# An antibody Fv against a Paenibacillaceae XRE family regulator

The starting design is an antibody Fv modelled against an XRE family transcriptional regulator from Paenibacillaceae, possibly a single domain of that protein. No binding measurements enter this account, and every structure and effect is a prediction.

Target: MLITLQKTLDVEGITKGALAREAKVRPNFVYELCEGKTKRIDLDTLNKLIDTLNEMSGKEYDLSAVLEYKPE

Starting design: VH: QVQLKESGPGILQPSQTLSLTCSFSGFTFKRKSSRISWIRQPSGKGLEWLAHIKGDDVERYNPSLKSRLKISKDTSNNQVFLKITSVDTADTATYYCVQGQLDYWGQGTSVTVSS VL: DIVLTQSPGSLAVSLGQRATISCRASESVIRYDLDVLHWYQQKPGQPPKLLIYRASFRQSGIPDRFSGSGSRTDFTLTINPVEADDVATYYCQQDAKIPYTFGAGTKLEIK

Structure prediction before any mutation:
Amino acid sequence: MLITLQKTLDVEGITKGALAREAKVRPNFVYELCEGKTKRIDLDTLNKLIDTLNEMSGKEYDLSAVLEYKPE
Amino acid sequence: QVQLKESGPGILQPSQTLSLTCSFSGFTFKRKSSRISWIRQPSGKGLEWLAHIKGDDVERYNPSLKSRLKISKDTSNNQVFLKITSVDTADTATYYCVQGQLDYWGQGTSVTVSS
Amino acid sequence: DIVLTQSPGSLAVSLGQRATISCRASESVIRYDLDVLHWYQQKPGQPPKLLIYRASFRQSGIPDRFSGSGSRTDFTLTINPVEADDVATYYCQQDAKIPYTFGAGTKLEIK
Repeated sequence: MLITLQKTLDVEGITKGALAREAKVRPNFVYELCEGKTKRIDLDTLNKLIDTLNEMSGKEYDLSAVLEYKPE
Repeated sequence: QVQLKESGPGILQPSQTLSLTCSFSGFTFKRKSSRISWIRQPSGKGLEWLAHIKGDDVERYNPSLKSRLKISKDTSNNQVFLKITSVDTADTATYYCVQGQLDYWGQGTSVTVSS
Repeated sequence: DIVLTQSPGSLAVSLGQRATISCRASESVIRYDLDVLHWYQQKPGQPPKLLIYRASFRQSGIPDRFSGSGSRTDFTLTINPVEADDVATYYCQQDAKIPYTFGAGTKLEIK
């Protein structure tokens, strides 16, 4: 599993702090997720992140804005 | 591909209701973030935002025109509608429907309110 | 309402030279801690076309010679080098507060 959130943030010029504030998610969680340190994410948090990215950017990202399946 | 196409009456009389239809394809208008806006431009003049509707049915209107505007949608047919009541010659313009944060524009439909 | 004041109203630039267009907002155009100021190009008989979003990000398919800069209330669109295809009217637009508003436009010509 590859975390793609930092790449999406870079493309959109959105900071991790701004995303965390608007999504109402702990800033440390967003930082750790972007660093690849997170092993679990609940579905509600995942939905909040995607919905917030789309609201802030005005685009229609799906799950691949946050993570992608990568075969071993 | 995102595509939008406006249709309207072309010409109408003062005091009538202007009804516009935006037919769209290439995106799903169901997400909270999905947005379609109506924008108009009188010939040789600037652009004026009128209203938008989002996938969660939230409607927003230009306050200066709010009493005369109604935006609505029919997601089963991929259409968004705008009504403007009590038109006069000042409503003569090209009308555009636009997807997103004004990223993808239709070609526009010309509307003339004749005296 | 947020008023966007563009300057100049029109300009003529030689091919290969730099064109600079200014947009000044009557108050900060910030939403979600982002500068939500966008630039559009419009040619006669066509809808506006998005060039630059959120002050400085180039829309997909837009050549490198278009760039945006600025923040809060003062924004600039730069076209360098100017080519014949760039003859158009340019608009800035804010997405920070309803009603969303546009500048009056800047007409670019080749001299």

Residues are numbered sequentially along each chain, not by an antibody scheme.

The heavy chain sits against the end of a target helix and the loop that follows. In CDR-H1, Arg31 lies against target Glu60 and hydrogen-bonds to the target Tyr61 backbone, Ser33 touches target Asn54, and Ser34 hydrogen-bonds to Glu60. Heavy-chain Lys54 forms a salt bridge with target Glu55, and heavy-chain Gln101 rests on target Gly58.

On the light-chain side, Arg31, Asp33 and Arg54 pair with target Glu55, Arg21 and Glu12, respectively. Light-chain Tyr32 and Leu34 meet at target Met56, light-chain Tyr53 hydrogen-bonds to target Lys59, and light-chain Phe57 covers target Glu12 and Gly13.

Each variant is built on the best design so far, called the reference, and compared with it.

## 1. Heavy-chain Q101K and light-chain F57N

If heavy-chain Q101K and light-chain F57N are introduced, binding is predicted to stay about the same. Heavy-chain Lys101 keeps the contact with target Gly58, adds Ser57 and hydrogen-bonds to the Glu55 backbone. Light-chain Asn57 only grazes the target residues that the ring covered, and light-chain Asp33 now lies near the like-charged target Glu22. Gains and losses may cancel, and the reference stays.

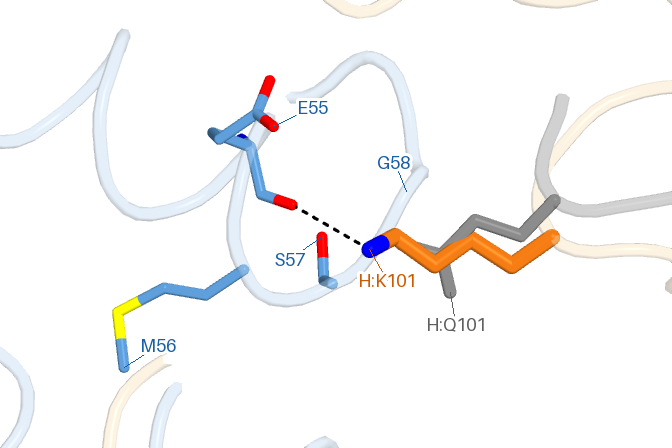
Heavy-chain Q101K beside target Glu55, Met56, Ser57 and Gly58, with the old side chain gray, the new one orange and target residues blue. These views use one predicted model apiece and draw its polar contacts as dashes; only those that persist from model to model count as bonds in the text.

## 2. Heavy-chain K54R and Q101R

The heavy-chain K54R and Q101R variant may well bind as tightly as the reference. Heavy-chain Arg54 loses the lysine's salt bridge to target Glu55, while Arg101 forms one with that glutamate and bonds to its backbone. The charge pairing seems simply to move between loops. Neither substitution is kept.

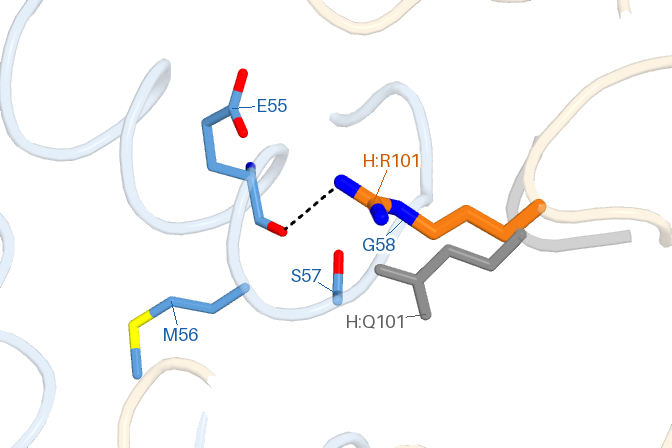
Heavy-chain Q101R with target Glu55, Met56, Ser57 and Gly58.

## 3. Heavy-chain R31Y and L102N

The heavy-chain R31Y and L102N variant looks, in the model, like a far better binder than the reference. Heavy-chain Tyr31 still lies against target Glu60 but trades the bond to the Tyr61 backbone for one to Asp62. Nearby, heavy-chain Lys32 gains a salt bridge with target Asp51, and heavy-chain Ser33 bonds to the target Lys59 backbone.

This suggests that CDR-H1 seats better as a whole. Heavy-chain position 102 has no lasting target contact as either residue, though an indirect contribution is possible. Both substitutions carry forward.

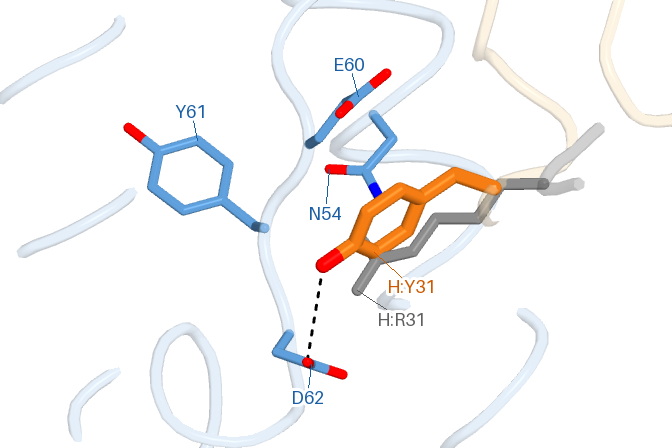
Heavy-chain R31Y with target Asn54, Glu60, Tyr61 and Asp62.

## 4. Heavy-chain F27N and S34K, light-chain L34N

With heavy-chain F27N and S34K and light-chain L34N, the Fv is predicted to bind far more weakly. No reliable placement emerges, so only the old contacts offer clues. Heavy-chain Phe27 merely brushes target Glu60, but Ser34 hydrogen-bonds to it, and a long lysine may not fit there despite its complementary charge. Polar asparagine is also a doubtful replacement for light-chain Leu34 against target Ile14 and Met56. The reference stands.

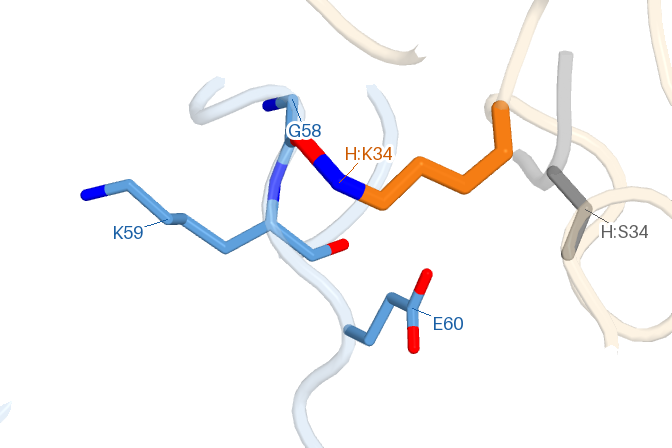
Heavy-chain S34K with target Gly58, Lys59 and Glu60.

## 5. Heavy-chain K30D and K54G

Heavy-chain K30D and K54G leave the Fv a weaker predicted binder. In the reference, these lysines pair with target Asp62 and Glu55, respectively, and neither replacement holds a contact. Heavy-chain Tyr31 also loses its bond to Asp62. Removing positive charge from an acidic site, with nothing to compensate, is a plausible cause. The variant is dropped.

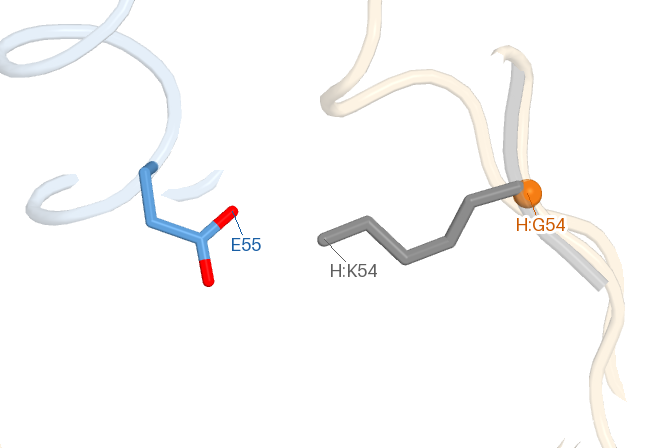
Heavy-chain K54G with target Glu55.

## 6. Heavy-chain Y31R, light-chain Y32D and L34T

The affinity of the heavy-chain Y31R, light-chain Y32D and L34T variant is estimated to be far below that of the reference. Its position on the target is unresolved. Light-chain Tyr32 normally spans target Glu22, Glu55 and Met56 and hydrogen-bonds to Glu55, so aspartate would put a negative charge among acids. Threonine would offer target Ile14 and Met56 less nonpolar surface than leucine does. The heavy-chain reversion may add to the loss, and nothing is kept.

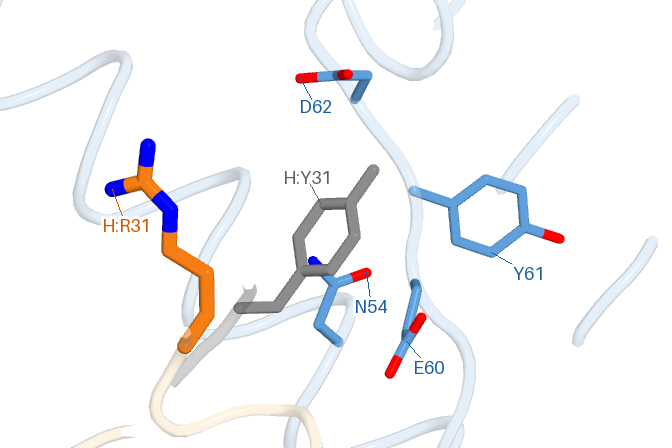
Heavy-chain Y31R with target Asn54, Glu60, Tyr61 and Asp62, the variant overlaid on the earlier design's pose.

## 7. Heavy-chain S34N and light-chain F57Y

If heavy-chain S34N and light-chain F57Y are introduced, binding is expected to weaken greatly. The model cannot settle on a bound arrangement. In the reference, heavy-chain Ser34 bonds to target Glu60 and light-chain Phe57 leans on target Glu12. Both changes are modest, and these contacts do not explain so large a loss. Lysine at heavy-chain 34 also accompanied a large drop, hinting that space there is tight. The reference is unchanged.

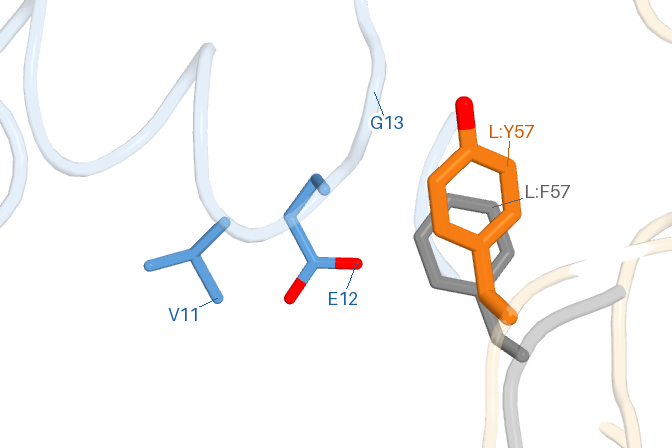
Light-chain F57Y with target Val11, Glu12 and Gly13.

## 8. Heavy-chain Y31R, light-chain R54E and F57L

The heavy-chain Y31R, light-chain R54E and F57L variant may well bind far less tightly than the reference, and it yields no trustworthy complex. Light-chain Arg54 normally pairs with target Glu12 and bonds to the backbones of Glu12 and Ser57. Glutamate cannot donate those bonds and would probably repel Glu12. The charge reversal is a likely cause, although the heavy-chain Tyr31 and light-chain Phe57 rings are lost too. None of this carries forward.

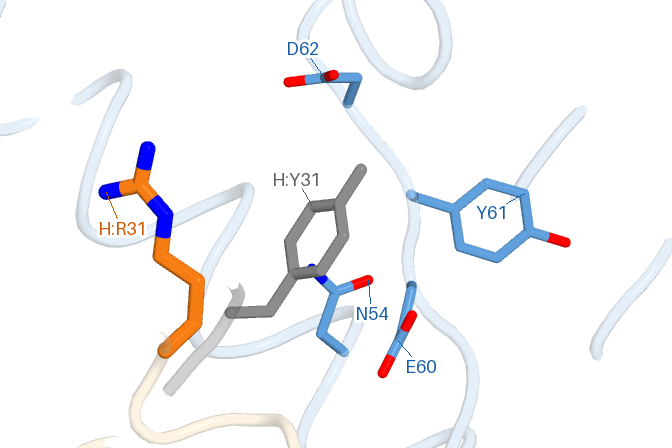
Heavy-chain Y31R with target Asn54, Glu60, Tyr61 and Asp62, the variant superimposed on the earlier design's pose.

## 9. Heavy-chain K32T and light-chain F57S

The heavy-chain K32T and light-chain F57S variant looks like a worse binder than the reference in the prediction. Heavy-chain Thr32 scarcely reaches target Asp51, the lysine's salt-bridge partner. Light-chain Ser57 loses touch with target Glu12, and light-chain Leu34 slips off target Met56. Shortening side chains at both edges may loosen the overall fit. The reference stays.

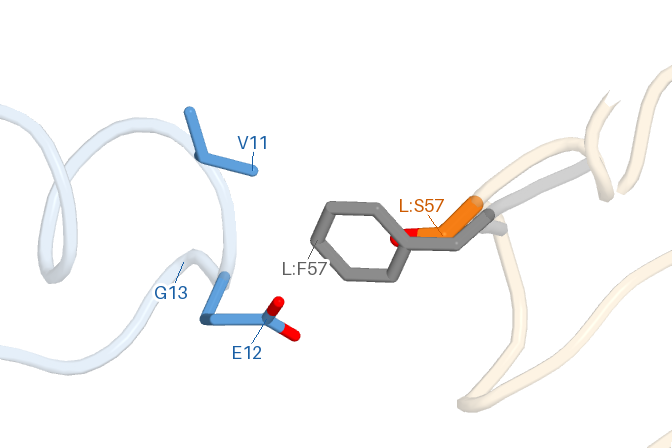
Light-chain F57S with target Val11, Glu12 and Gly13.

## 10. Heavy-chain F27H and light-chain V36M

With heavy-chain F27H and light-chain V36M, the Fv is computed to bind more strongly. The contacts do not explain why. Heavy-chain His27 gives up a faint touch on target Glu60, and light-chain position 36 has no persistent contact before or after. Heavy-chain Tyr31 and Ser33 even lose their hydrogen bonds to target Asp62 and Lys59. This variant becomes the reference.

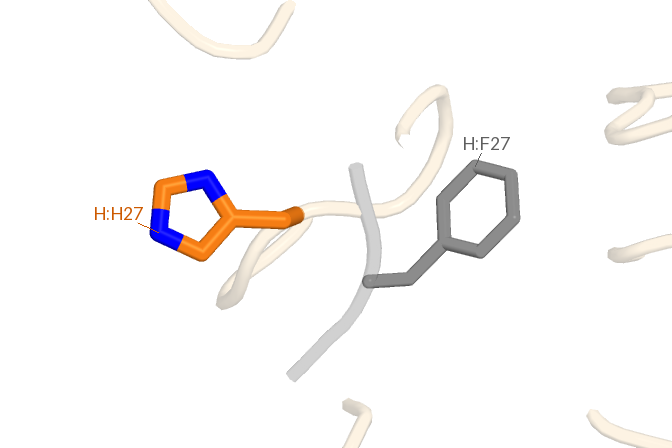
Heavy-chain F27H, with the earlier design overlaid on the new pose and no target residue near enough to draw.

## 11. Light-chain D33E and L34Y

Light-chain D33E and L34Y leave the Fv a much weaker predicted binder. Light-chain Glu33 keeps the salt bridge to target Arg21. Light-chain Tyr34 retains target Ile14 and Met56, adds Gly13 and Ala18, and bonds to the Thr15 backbone.

However, light-chain Tyr53 loses its bond to target Lys59, light-chain Arg54 its bond to the target Ser57 backbone, and light-chain Phe57 its contact with target Glu12. The larger side chains may make local contacts at the price of displacing CDR-L2. Both are discarded.

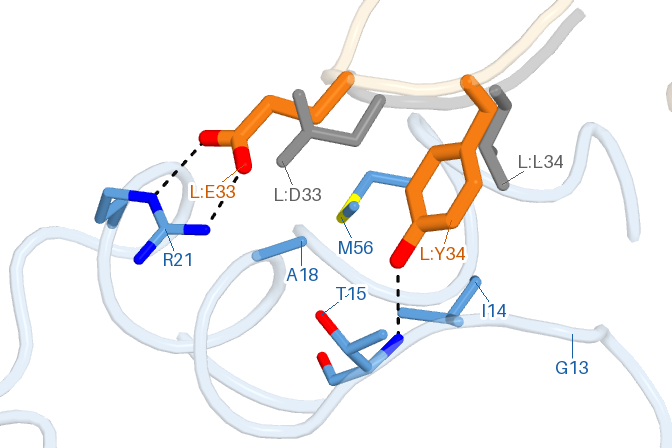
Light-chain L34Y and D33E with target Gly13, Ile14, Thr15, Ala18, Arg21 and Met56.

## 12. Heavy-chain K32R and Q101Y

The affinity of the heavy-chain K32R and Q101Y variant is estimated to be close to that of the reference. Heavy-chain Tyr101 covers target Ser57 as well as Gly58 and bonds to the side chain and backbone of Glu55. Heavy-chain Arg32, though, loses the salt bridge to target Asp51, and heavy-chain Ser34 lets go of target Glu60. The changes may offset each other, and the reference stays.

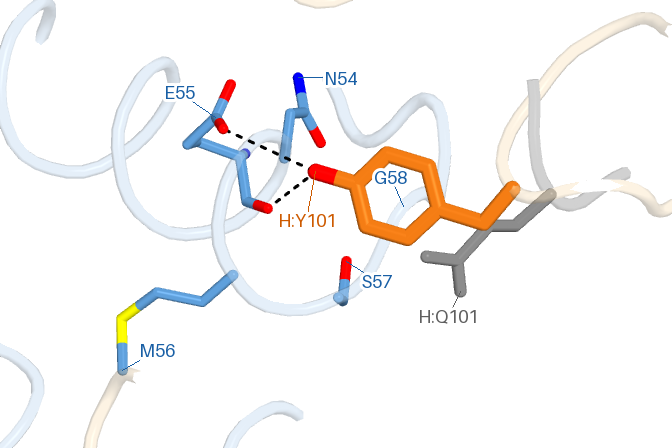
Heavy-chain Q101Y with target Asn54, Glu55, Met56, Ser57 and Gly58.

## 13. Heavy-chain H27F and D103Q, light-chain D95T

If heavy-chain H27F and D103Q and light-chain D95T are introduced, binding is predicted to improve. The restored heavy-chain Phe27 brushes target Glu60, heavy-chain Gln103 just reaches target Gly58, and light-chain Thr95 has no stable contact. Heavy-chain Lys30 regains its salt bridge with target Asp62. Removing aspartates may ease long-range repulsion from the acidic site, although no substitution is tested alone. All three carry forward.

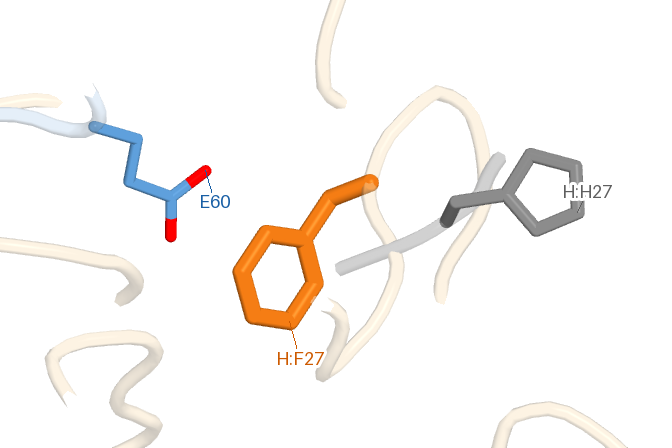
Heavy-chain H27F with target Glu60, the earlier design overlaid on the new pose.

## 14. Heavy-chain K32R and light-chain L37V

The heavy-chain K32R and light-chain L37V variant may well bind as tightly as the reference. Heavy-chain Arg32 rests against target Asp51 without the lysine's salt bridge, suggesting that this pairing is dispensable. Light-chain position 37 makes no regular target contact either way, and light-chain Phe57 loses target Gly13. Neither substitution is adopted.

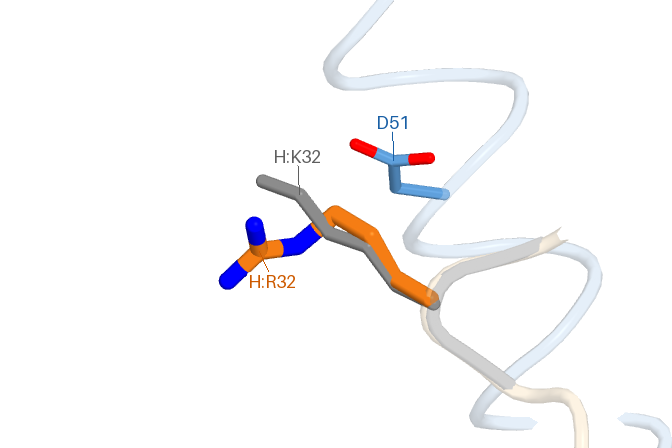
Heavy-chain K32R with target Asp51.

## 15. Light-chain Y53I and R54F

The light-chain Y53I and R54F variant looks, by prediction, like a far worse binder than the reference. It cannot be placed with any certainty. Nonpolar side chains cannot reproduce the light-chain Tyr53 bond to target Lys59 or the light-chain Arg54 network with target Glu12 and Ser57, which probably accounts for the loss. The reference stands.

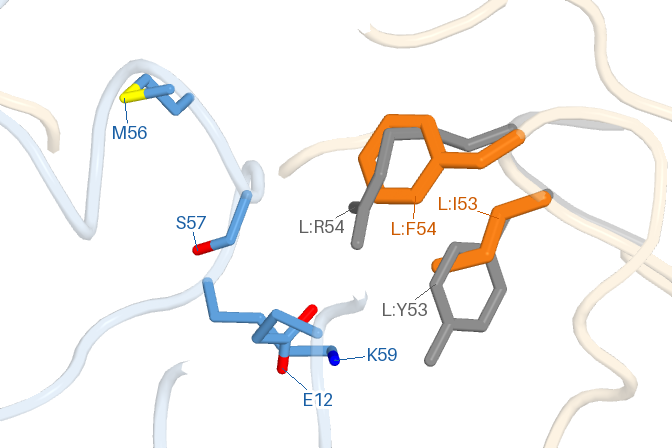
Light-chain R54F and Y53I with target Glu12, Met56, Ser57 and Lys59, the variant overlaid on the earlier design's pose.

## The best design and what the target favors

The best design is variant 13, which carries heavy-chain R31Y, L102N and D103Q and light-chain V36M and D95T. Its interface is modelled with confidence, and it is predicted to bind far better than the starting design.

Final design: VH: QVQLKESGPGILQPSQTLSLTCSFSGFTFKYKSSRISWIRQPSGKGLEWLAHIKGDDVERYNPSLKSRLKISKDTSNNQVFLKITSVDTADTATYYCVQGQNQYWGQGTSVTVSS VL: DIVLTQSPGSLAVSLGQRATISCRASESVIRYDLDMLHWYQQKPGQPPKLLIYRASFRQSGIPDRFSGSGSRTDFTLTINPVEADDVATYYCQQTAKIPYTFGAGTKLEIK

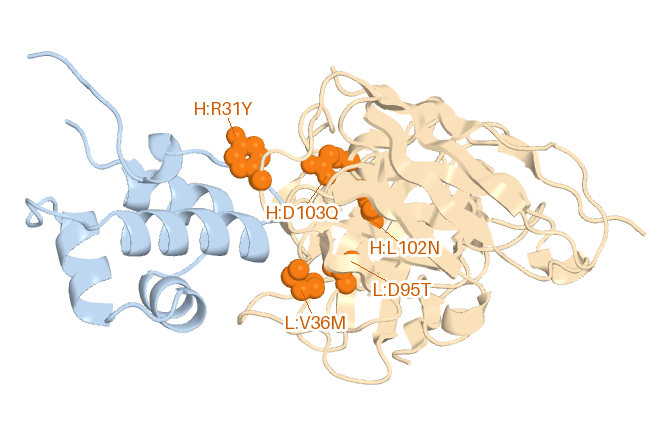
The whole final complex, with the target pale blue, the binder pale orange and side chains that differ from the start as orange spheres.

The predictions favor positive charges and hydrogen-bond donors facing this acidic surface. On the heavy-chain side, Lys30, Lys32 and Lys54 meet target Asp62, Asp51 and Glu55, Tyr31 lies across target Glu60 and Asp62, and the small Ser33 and Ser34 bond to the target's Lys59 backbone and Glu60. Arginine appears tolerated at heavy-chain 32, and heavy-chain 101 accepts several large donors without a net gain.

On the light-chain side, they favor Arg31 and Tyr32 at target Glu55, a medium-sized hydrophobic Leu34 on target Ile14 and Met56, and Tyr53 and Arg54 bonding to target Lys59 and Glu12. Light-chain Asp33 is an acid with a suitable partner, target Arg21.

Because substitutions always come in groups, conclusions about single positions remain inferences. With that caveat, the predictions argue against placing acids opposite the target's glutamates and aspartates, enlarging heavy-chain Ser34, making light-chain Leu34 polar or bulky, and removing the donors at light-chain 53 and 54.